Nanobody mutants against ketosteroid isomerase

The target is a bacterial ketosteroid isomerase: MVIEPLIQQAYDAFNKRDIDAALLLMTPNVDWPNGWEGGYVHGQDEVRAYWTRQWNEIDPLVDPLSIIQQPDGRIKVLVHQTVKDKQGKLLSDGHAYHIYTIENGLIKTMEIEKGDEQ

The starting nanobody is: EVQLVESGGGLVQPGGSLTLSCAASGFTVSKYVMAWYRQAPGKKRELVAGILRNGSTEYMDSVKGRFTISRDNAKNSVYLQMNSLRAEDTAVYYCARGVFYNAWEESDFDSWGQGTLVTVSS

A model of the two together, with the target as the first chain:
């Protein structure tokens, strides 16, 4: 049994739209993918601005299904992500991997990879 | 009503070129993730090329340098320029719309066109 409270808390904060709680779990120079607009955002101010723009337009929910530390030290999370518009219409419903690196007990980077069994 | 209509498929010789078009209605293409997927007989559908809201593009390895995705916001259309075509490029090509990049998972695309057949004869 592997429970990673850092990662679980980050998803809980995101799903509650609690930007401050989520950013407390990240390094000051975090790299985070901008899945909505493209590319990456860098640093906590950019993450805040990006999530604020995103949440004005769409309503994602991201549920971690497994959290596994890899032999190379990265943390691989299988997620179920649903995205709805602001009227509740389902726009996407799928799986992906979120790959994290950790620095000093905080999230340093995240990358999105395709889910299990393509 | 959201609609995607592909055109431009056909029969072409190896080494030839085709331009596929995807005319969109009911939404603005620049506000969505847009992609071309293809499906060859007996194979699962696979990403060919994608374009994100900020204009950045991604391609499957086998088409890099040969295919170019683009969009024309004035015509509300997405294009796939295919050069140096090979027999393995033979497939039905689909235009797809998604709201969010999630590693190009098919389930993240909520609207699909009917497909246009590209046949590359050897």
């Amino acid at each position: 049994m592997v429970i990673e409270p850092l990662i679980q808390q980050a998803y809980d904060a995101f799903n509650k739209r609690d930007i401050d709680a989520a950013l407390l779990l990240m390094t000051p120079n975090v790299d985070w993918p901008n899945g909505w607009e493209g590319g990456y955002v860098h640093g906590q101010d950019e993450v805040r601005a990006y999530w604020t723009r995103q949440w004005n337009e769409i309503d994602p929910l991201v549920d971690p299904l497994s959290i596994i530390q890899q032999p190379d030290g990265r943390i691989k999370v299988l997620v179920h992500q649903t995205v709805k518009d602001k009227q509740g219409k389902l726009l996407s419903d799928g799986h992906a991997y979120h790959i994290y690196t950790i620095e000093n007990g905080l999230i340093k980077t995240m990358e999105i990879e395709k889910g299990d069994e393509q | 009503e959201v609609q995607l209509v592909e055109s431009g498929g056909g029969l072409v010789q190896p080494g030839g070129s085709l331009t596929l078009s995807c005319a969109a209605s009911g939404f603005t293409v620049s506000k969505y993730v847009m992609a071309w997927y293809r499906q060859a007989p007996g194979k699962k559908r696979e990403l060919v090329a994608g374009i994100l809201r900020n204009g950045s593009t991604e391609y499957m390895d086998s088409v890099k340098g040969r295919f170019t995705i683009s969009r024309d916001n004035a015509k509300n259309s997405v294009y796939l320029q295919m050069n140096s075509l090979r027999a393995e490029d033979t497939a039905v090509y689909y235009c797809a719309r998604g709201v969010f990049y999630n590693a190009w998972e098919e389930s993240d695309f909520d609207s699909w066109g009917q497909g246009t057949l590209v046949t590359v004869s050897s």

Nothing here is measured; structures and binding effects alike are computational predictions.

Here is the takeaway for Val99Arg + Tyr101Gln + Ala103Gln: predicted binding deteriorates sharply from that of the starting design, which remains the parent, the best design so far. In the parent's CDR3 loop, Val99 rests on target Val83 and Leu91, Tyr101 shares a backbone hydrogen bond with target Gly35, and Ala103 lies against target Ile112, Glu113 and Lys114. The mutant cannot be placed reliably. A charged arginine may suit the hydrophobic Val83 and Leu91 poorly, but the swaps are not separated.

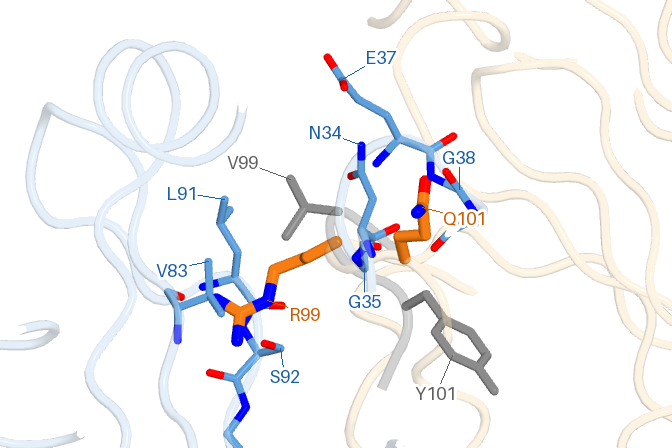
Val99Arg + Tyr101Gln laid onto the parent's pose, with old side chains gray, new ones orange and target residues, including Gly35, Val83 and Leu91, blue. Throughout, dashed lines are the polar contacts of just the one model drawn; the text follows the consensus of the predictions, so the two can differ.

The Arg53Val + Ser56Thr + Ala103Gln mutant is predicted to be a weaker binder than the parent. In CDR2, Arg53 leans on target Trp36 and Glu37, while Ser56 has no lasting partner. The mutant's position is uncertain. Valine may lack arginine's reach, or glutamine may crowd the spot Ala103 occupies. The parent stays.

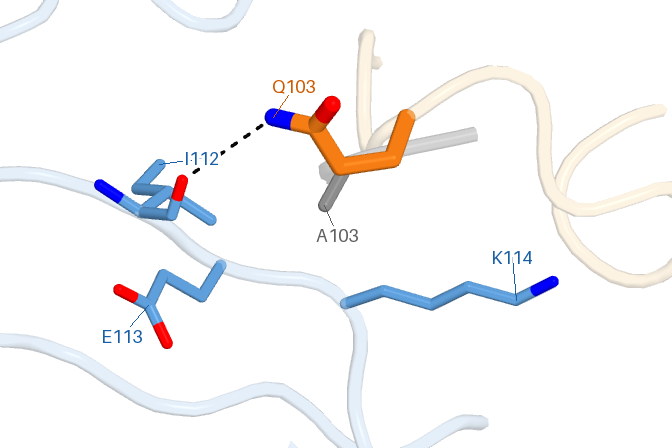
Ala103Gln with target Ile112, Glu113 and Lys114.

Modeling suggests that, upon Tyr101Ala, the binder gains affinity, and this mutant becomes the parent. Position 101 gives up its packing against target Gly35 but keeps the backbone hydrogen bond, which needs no ring. Binder Glu58 gains a salt bridge to target Lys114, and binder Leu52 reaches target Glu37. Binder Ala103 trades target Glu113 and Lys114 for Ala96, and binder Glu105 also leaves Lys114. Removing bulk probably lets the loops settle better.

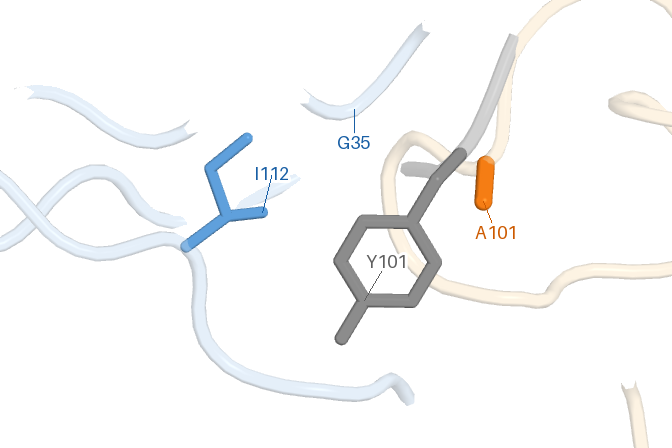
Tyr101Ala with target Gly35 and Ile112.

Given Ala101Ile, binding is expected to diminish. The backbone bond to target Gly35 persists and no new contact appears, so the contacts do not explain the loss. With alanine ahead of both tyrosine and isoleucine, a small side chain seems preferable, and Ala101 stays.

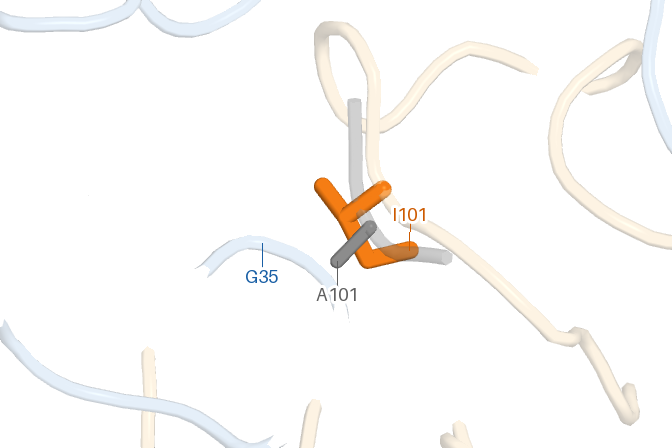
Ala101Ile with target Gly35.

The entry for Ala103Tyr is a large predicted regression from the parent. Binder Ala103 touches target Ala96 and shares a backbone hydrogen bond with target Gly115. With tyrosine, no dependable complex emerges, perhaps because the loop as it sits in this parent cannot accommodate the ring. The swap is dropped.

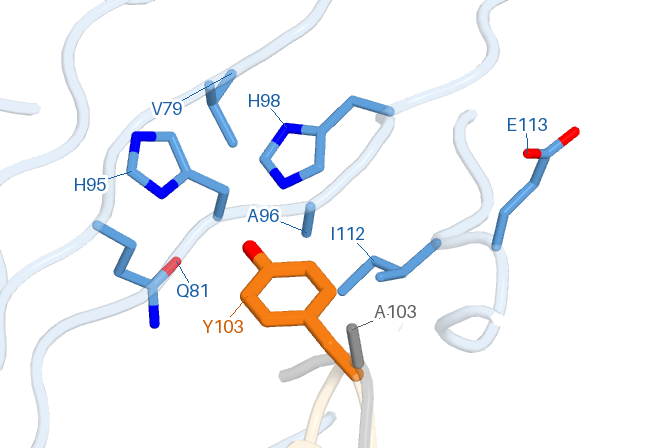
Ala103Tyr laid onto the parent's pose, with target Gln81, Ala96, His98 and Ile112.

Once Phe100Leu + Ala103Tyr + Ser107Gly is made, the binder is predicted to grip more loosely than the parent. Position 100 moves from target Gly35 and Trp36 to Gln81 and Val83. Tyr103 keeps target Ala96 but loses the Gly115 bond, while Gly107 forms a backbone bond with target Asp93 and binder Asn102 reaches target Ile112. These gains may not repay the loss of binder Glu58's salt bridge and Leu52's contact with target Glu37. The parent stands.

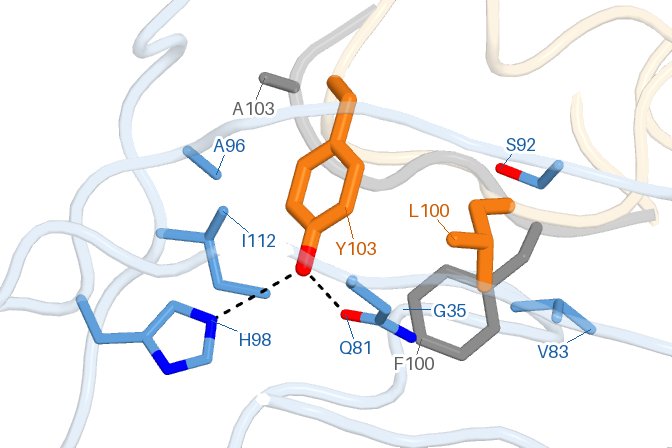
Phe100Leu + Ala103Tyr with target Gly35, Gln81, Val83 and Ala96.

The takeaway for Phe100Ser is that predicted binding deteriorates badly. The parent's phenyl ring covers target Gly35 and Trp36, whereas the mutant finds no convincing placement. Small, polar serine probably cannot replace that nonpolar surface, and Phe100 is retained.

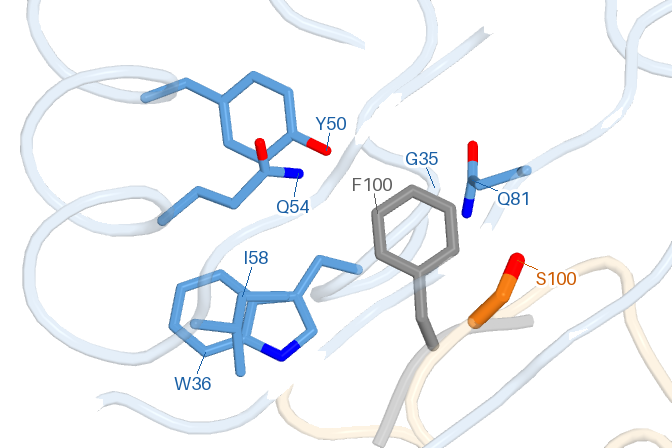
Phe100Ser with target Gly35, Trp36 and Ile58.

The Phe100Trp + Asn102Arg + Ser107Asn mutant is computed to be a much weaker binder than the parent. Binder Asn102 only grazes the target strands around Ala96 and Ile112, and Ser107 only brushes target Ser92 to Gly94. Every swap adds bulk, so crowding is plausible, but the mutant's structure is too uncertain to show it. None is kept.

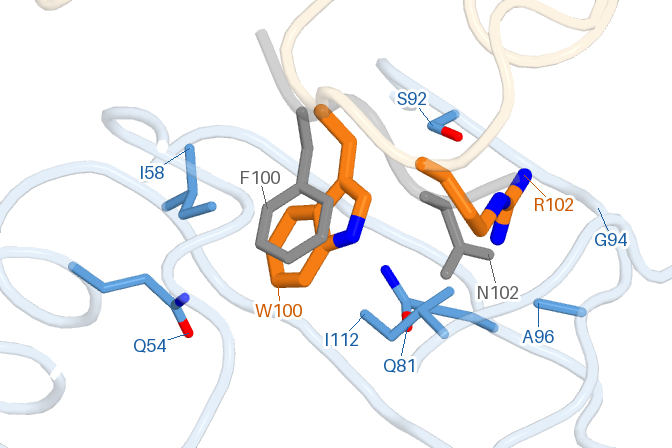
Phe100Trp + Asn102Arg with target Ile58, Gln81, Ala96 and Ile112.

Modeling suggests that, upon Asn54Gly + Phe100Leu + Asn102Phe, the binder loses much of its affinity. In the parent, CDR2 Asn54 nestles against target Glu37 and Gly38 and hydrogen-bonds to the backbone of both. Glycine removes the amide and adds flexibility, which could loosen this anchor. Without a trustworthy complex, the CDR3 swaps remain equally suspect. The parent is unchanged.

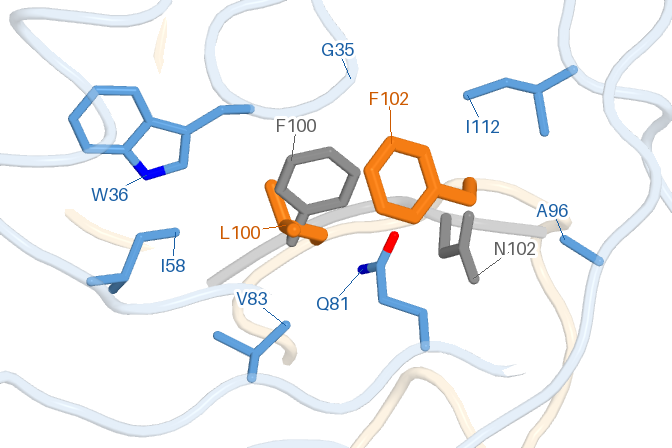
Phe100Leu + Asn102Phe with target Trp36, Gln81, Val83 and Ile112.

For Leu52Ile + Glu58Asp + Tyr59Phe, the entry is a steep regression in predicted binding. Binder Leu52 lies against target Glu37 and Gly38, Glu58 pairs with target Lys114, and Tyr59 skims that lysine. Although these CDR2 swaps look conservative, the mutant has no clear binding mode and is discarded. Shorter aspartate may miss the lysine, though no swap is isolated.

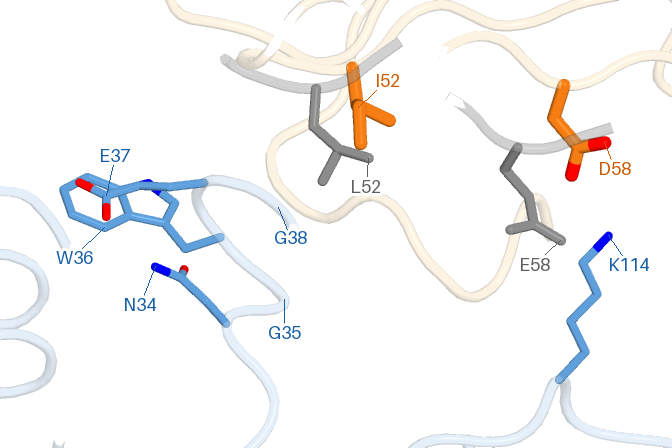
Leu52Ile + Glu58Asp with target Glu37, Gly38 and Lys114.

Once Leu52Val + Phe100Leu + Ala103Tyr is made, the binder is expected to grip more tightly, and it becomes the parent. The pose shifts. Leu100 leaves target Gly35 and Trp36 for Gln81 and Val83. Tyr103 gives up the bond to target Gly115, lies across target Gln81, His95, Ala96 and Ile112, and hydrogen-bonds to Gln81 and His98, a mixed surface suited to a ring with a polar tip. Binder Asn102 meets target Ile112, and Ser107 pairs backbones with target Asp93.

In exchange, Val52 only just reaches target Gly38, binder Glu58 loses its salt bridge, and binder Arg97 nears the like-charged target Lys89. The same swaps at 100 and 103 lose when joined by Ser107Gly, so their benefit apparently depends on shrinking position 52, keeping Ser107, or both.

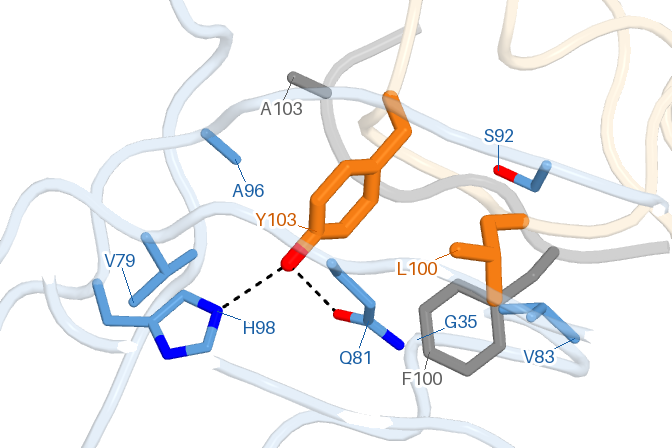
Phe100Leu + Ala103Tyr with target Gln81, Val83, Ala96 and His98.

Here is the takeaway for Val99Phe + Asn102Phe + Tyr103Leu: computed binding deteriorates. In a shifted pose, Phe99 adds target Trp36 and Ile58, and Phe102 adds target Pro33, Gly35 and Tyr40. However, Leu103 hardly meets the target and lacks tyrosine's hydrogen bonds, while binder Ser107 and Asp108 lose theirs to target Asp93 and Ser92. Extra hydrophobic contact seems not to compensate, and the parent stays.

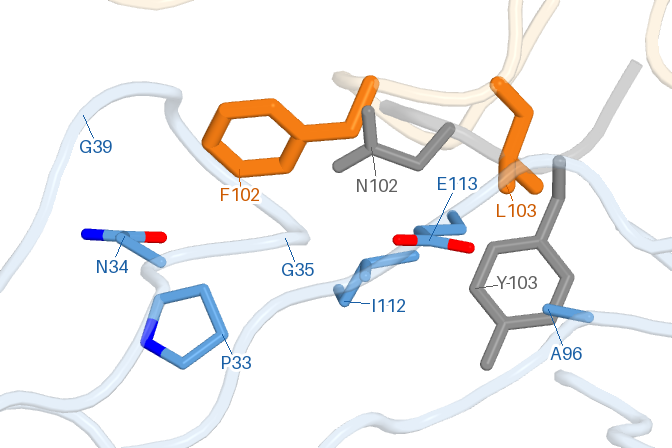
Asn102Phe + Tyr103Leu with target Pro33, Gly35, Ala96 and Ile112.

The Asn102Leu + Trp104Asp + Asp110Tyr mutant is a weaker predicted binder than the parent. Leu102 keeps target Ile112, Asp104 rests against target Lys114, and binder Val99 gains target Ile58. Tyr110 keeps target Leu91 and adds Ser92 and a bond to the Asp93 backbone, but forfeits aspartate's salt bridge to target Lys89. Binder Tyr103 also lets go of target Gln81 and Ala96. Either loss could matter, and the swaps are dropped.

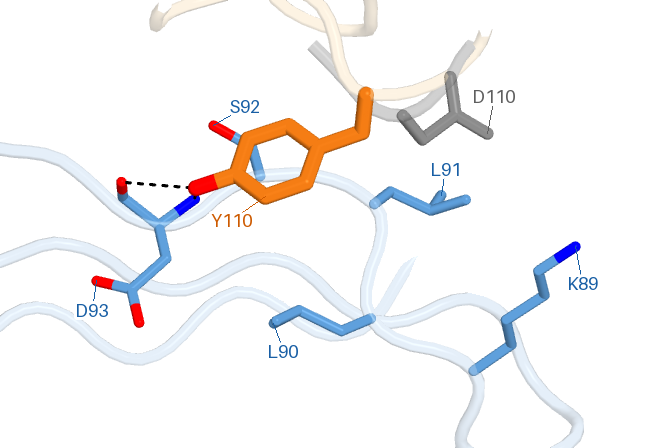
Asp110Tyr with target Lys89, Leu91, Ser92 and Asp93.

Modeling suggests that Val99Gln costs the binder a great deal of affinity. Glutamine keeps target Leu91 but loses Val83, and the pose shifts toward target Trp36 and Gly38. Binder Arg97 escapes target Lys89, but Tyr103 no longer lies against target Gln81, and Ser107 loses its backbone pairing with target Asp93. This hydrophobic patch probably needs a nonpolar partner to hold CDR3 in place. Val99 stays.

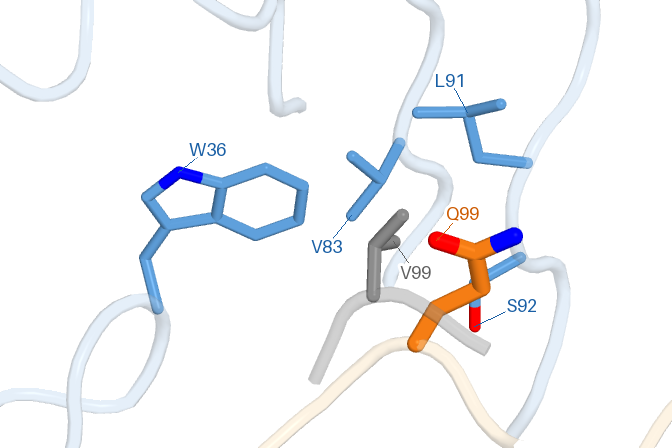
Val99Gln with target Trp36, Val83, Leu91 and Ser92.

Given Asn54Phe + Leu100Phe + Ser107Arg, expected binding is greatly diminished. In the parent, Asn54 and Ser107 bond to the backbones of target Glu37 and Asp93, and Leu100 sits on target Gln81 and Val83. Larger side chains may prevent such close approaches, although the mutant yields no structure firm enough to check. The parent is kept.

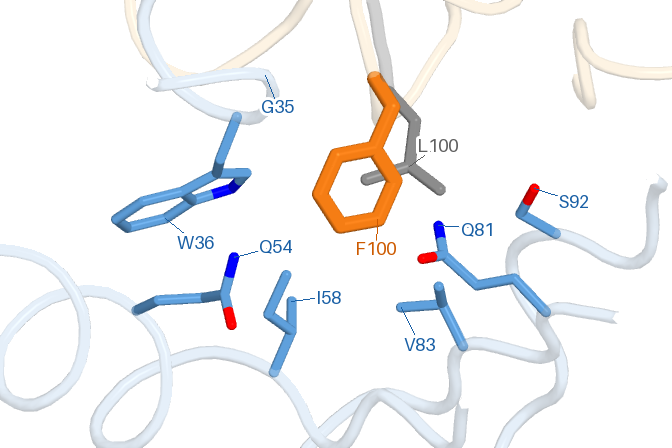
Leu100Phe with target Gly35, Trp36, Gln81 and Val83.

The entry for Arg53Ser + Tyr103Phe + Ser107Met is a major predicted regression. Serine shortens the side chain touching target Glu37, phenylalanine lacks the hydroxyl for bonding to target Gln81 and His98, and methionine adds bulk beside target Asp93. Any of these could explain why the mutant has no settled orientation. None carries forward.

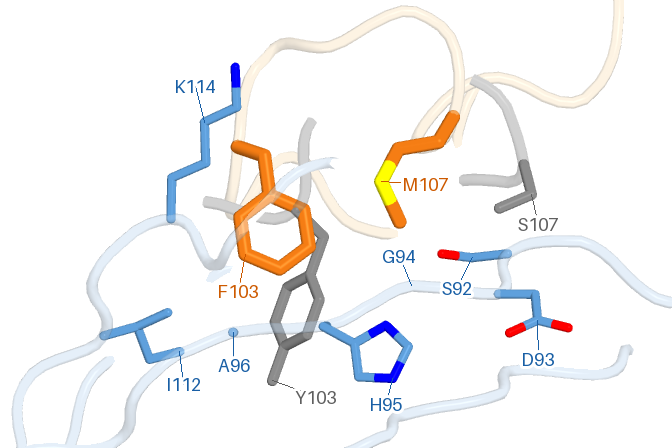
Tyr103Phe + Ser107Met with target Asp93, His95, Ala96 and Ile112.

Once Val33Thr is made, the binder is predicted to grip more tightly, and this mutant takes over as parent. Neither residue at this CDR1 position holds a steady contact with the target. Elsewhere, binder Val99 gains target Ile58, and Glu105 gains a hydrogen bond to the backbone of target His95. The effect looks indirect, perhaps through a change in how CDR3 is supported.

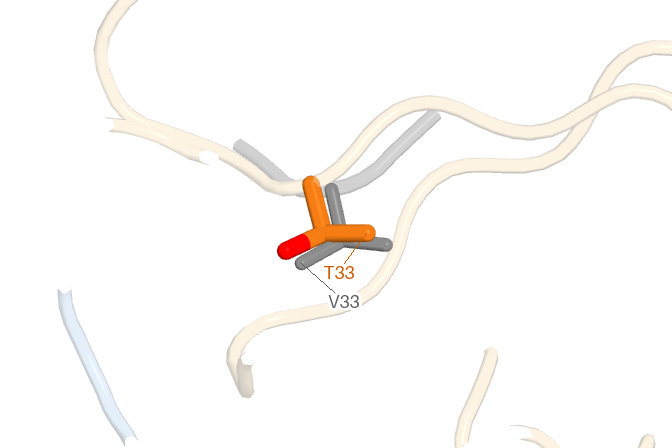
Val33Thr, with no target residue near enough to draw.

The takeaway for Val52Ser + Arg53Glu + Tyr103Phe is that predicted binding deteriorates severely. In the parent, Val52 contributes little contact, but Arg53 lies along target Trp36 and Glu37 and forms a salt bridge with target Glu57. Glutamate would probably be repelled there, and Phe103 cannot keep the bond to target His98. The mutant's complex is unresolved, so the cause stays open and the parent stands.

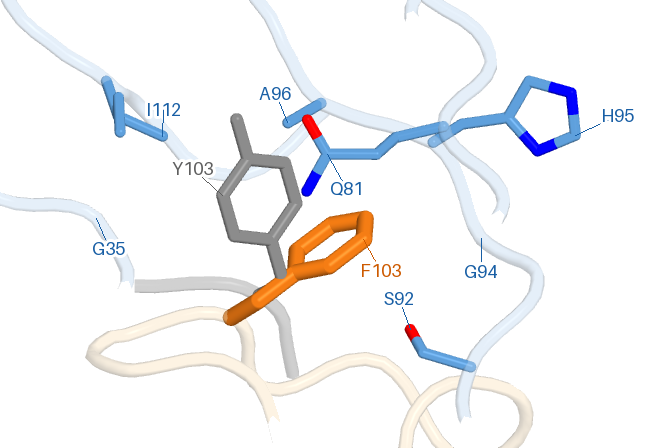
Tyr103Phe laid onto the parent's pose, with target Gln81, His95, Ala96 and Ile112.

The best design overall carries Val33Thr + Leu52Val + Phe100Leu + Tyr101Ala + Ala103Tyr. It has a confidently modelled interface and is predicted to bind far better than the start: EVQLVESGGGLVQPGGSLTLSCAASGFTVSKYTMAWYRQAPGKKRELVAGIVRNGSTEYMDSVKGRFTISRDNAKNSVYLQMNSLRAEDTAVYYCARGVLANYWEESDFDSWGQGTLVTVSS

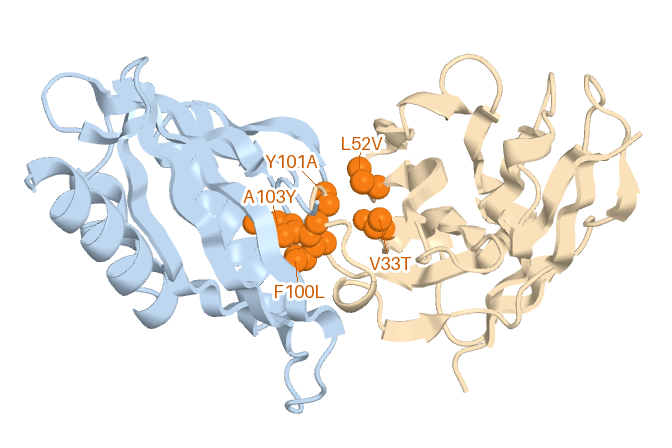
The final complex, with the target pale blue, the binder pale orange and side chains that differ from the start as orange spheres.

The predictions favor an interface carried mainly by CDR3, with moderately sized hydrophobic residues at 99 and 100: valine against target Ile58, Val83 and Leu91, and leucine against Val83. They favor a small residue at 101, whose backbone bonds to target Gly35. Tyrosine at 103 covers target Gln81, Ala96 and Ile112 and bonds to His98, though it pays off only in the company of Val52 and Leu100. Polar binder residues Glu105, Ser107 and Asp108 hydrogen-bond along the target strand from Ser92 to His95.

Outside CDR3, the favored design keeps positive Arg53 near target Glu37 and Glu57, Asn54 against the target backbone at Glu37 and Gly38, and Thr33 as apparent indirect support. Single swaps argue against polar residues at 99 or 100 and bulk at 101. Combined swaps argue, less firmly, against replacing Arg53 or Asn54, enlarging 102 or 107, and removing the Tyr103 hydroxyl.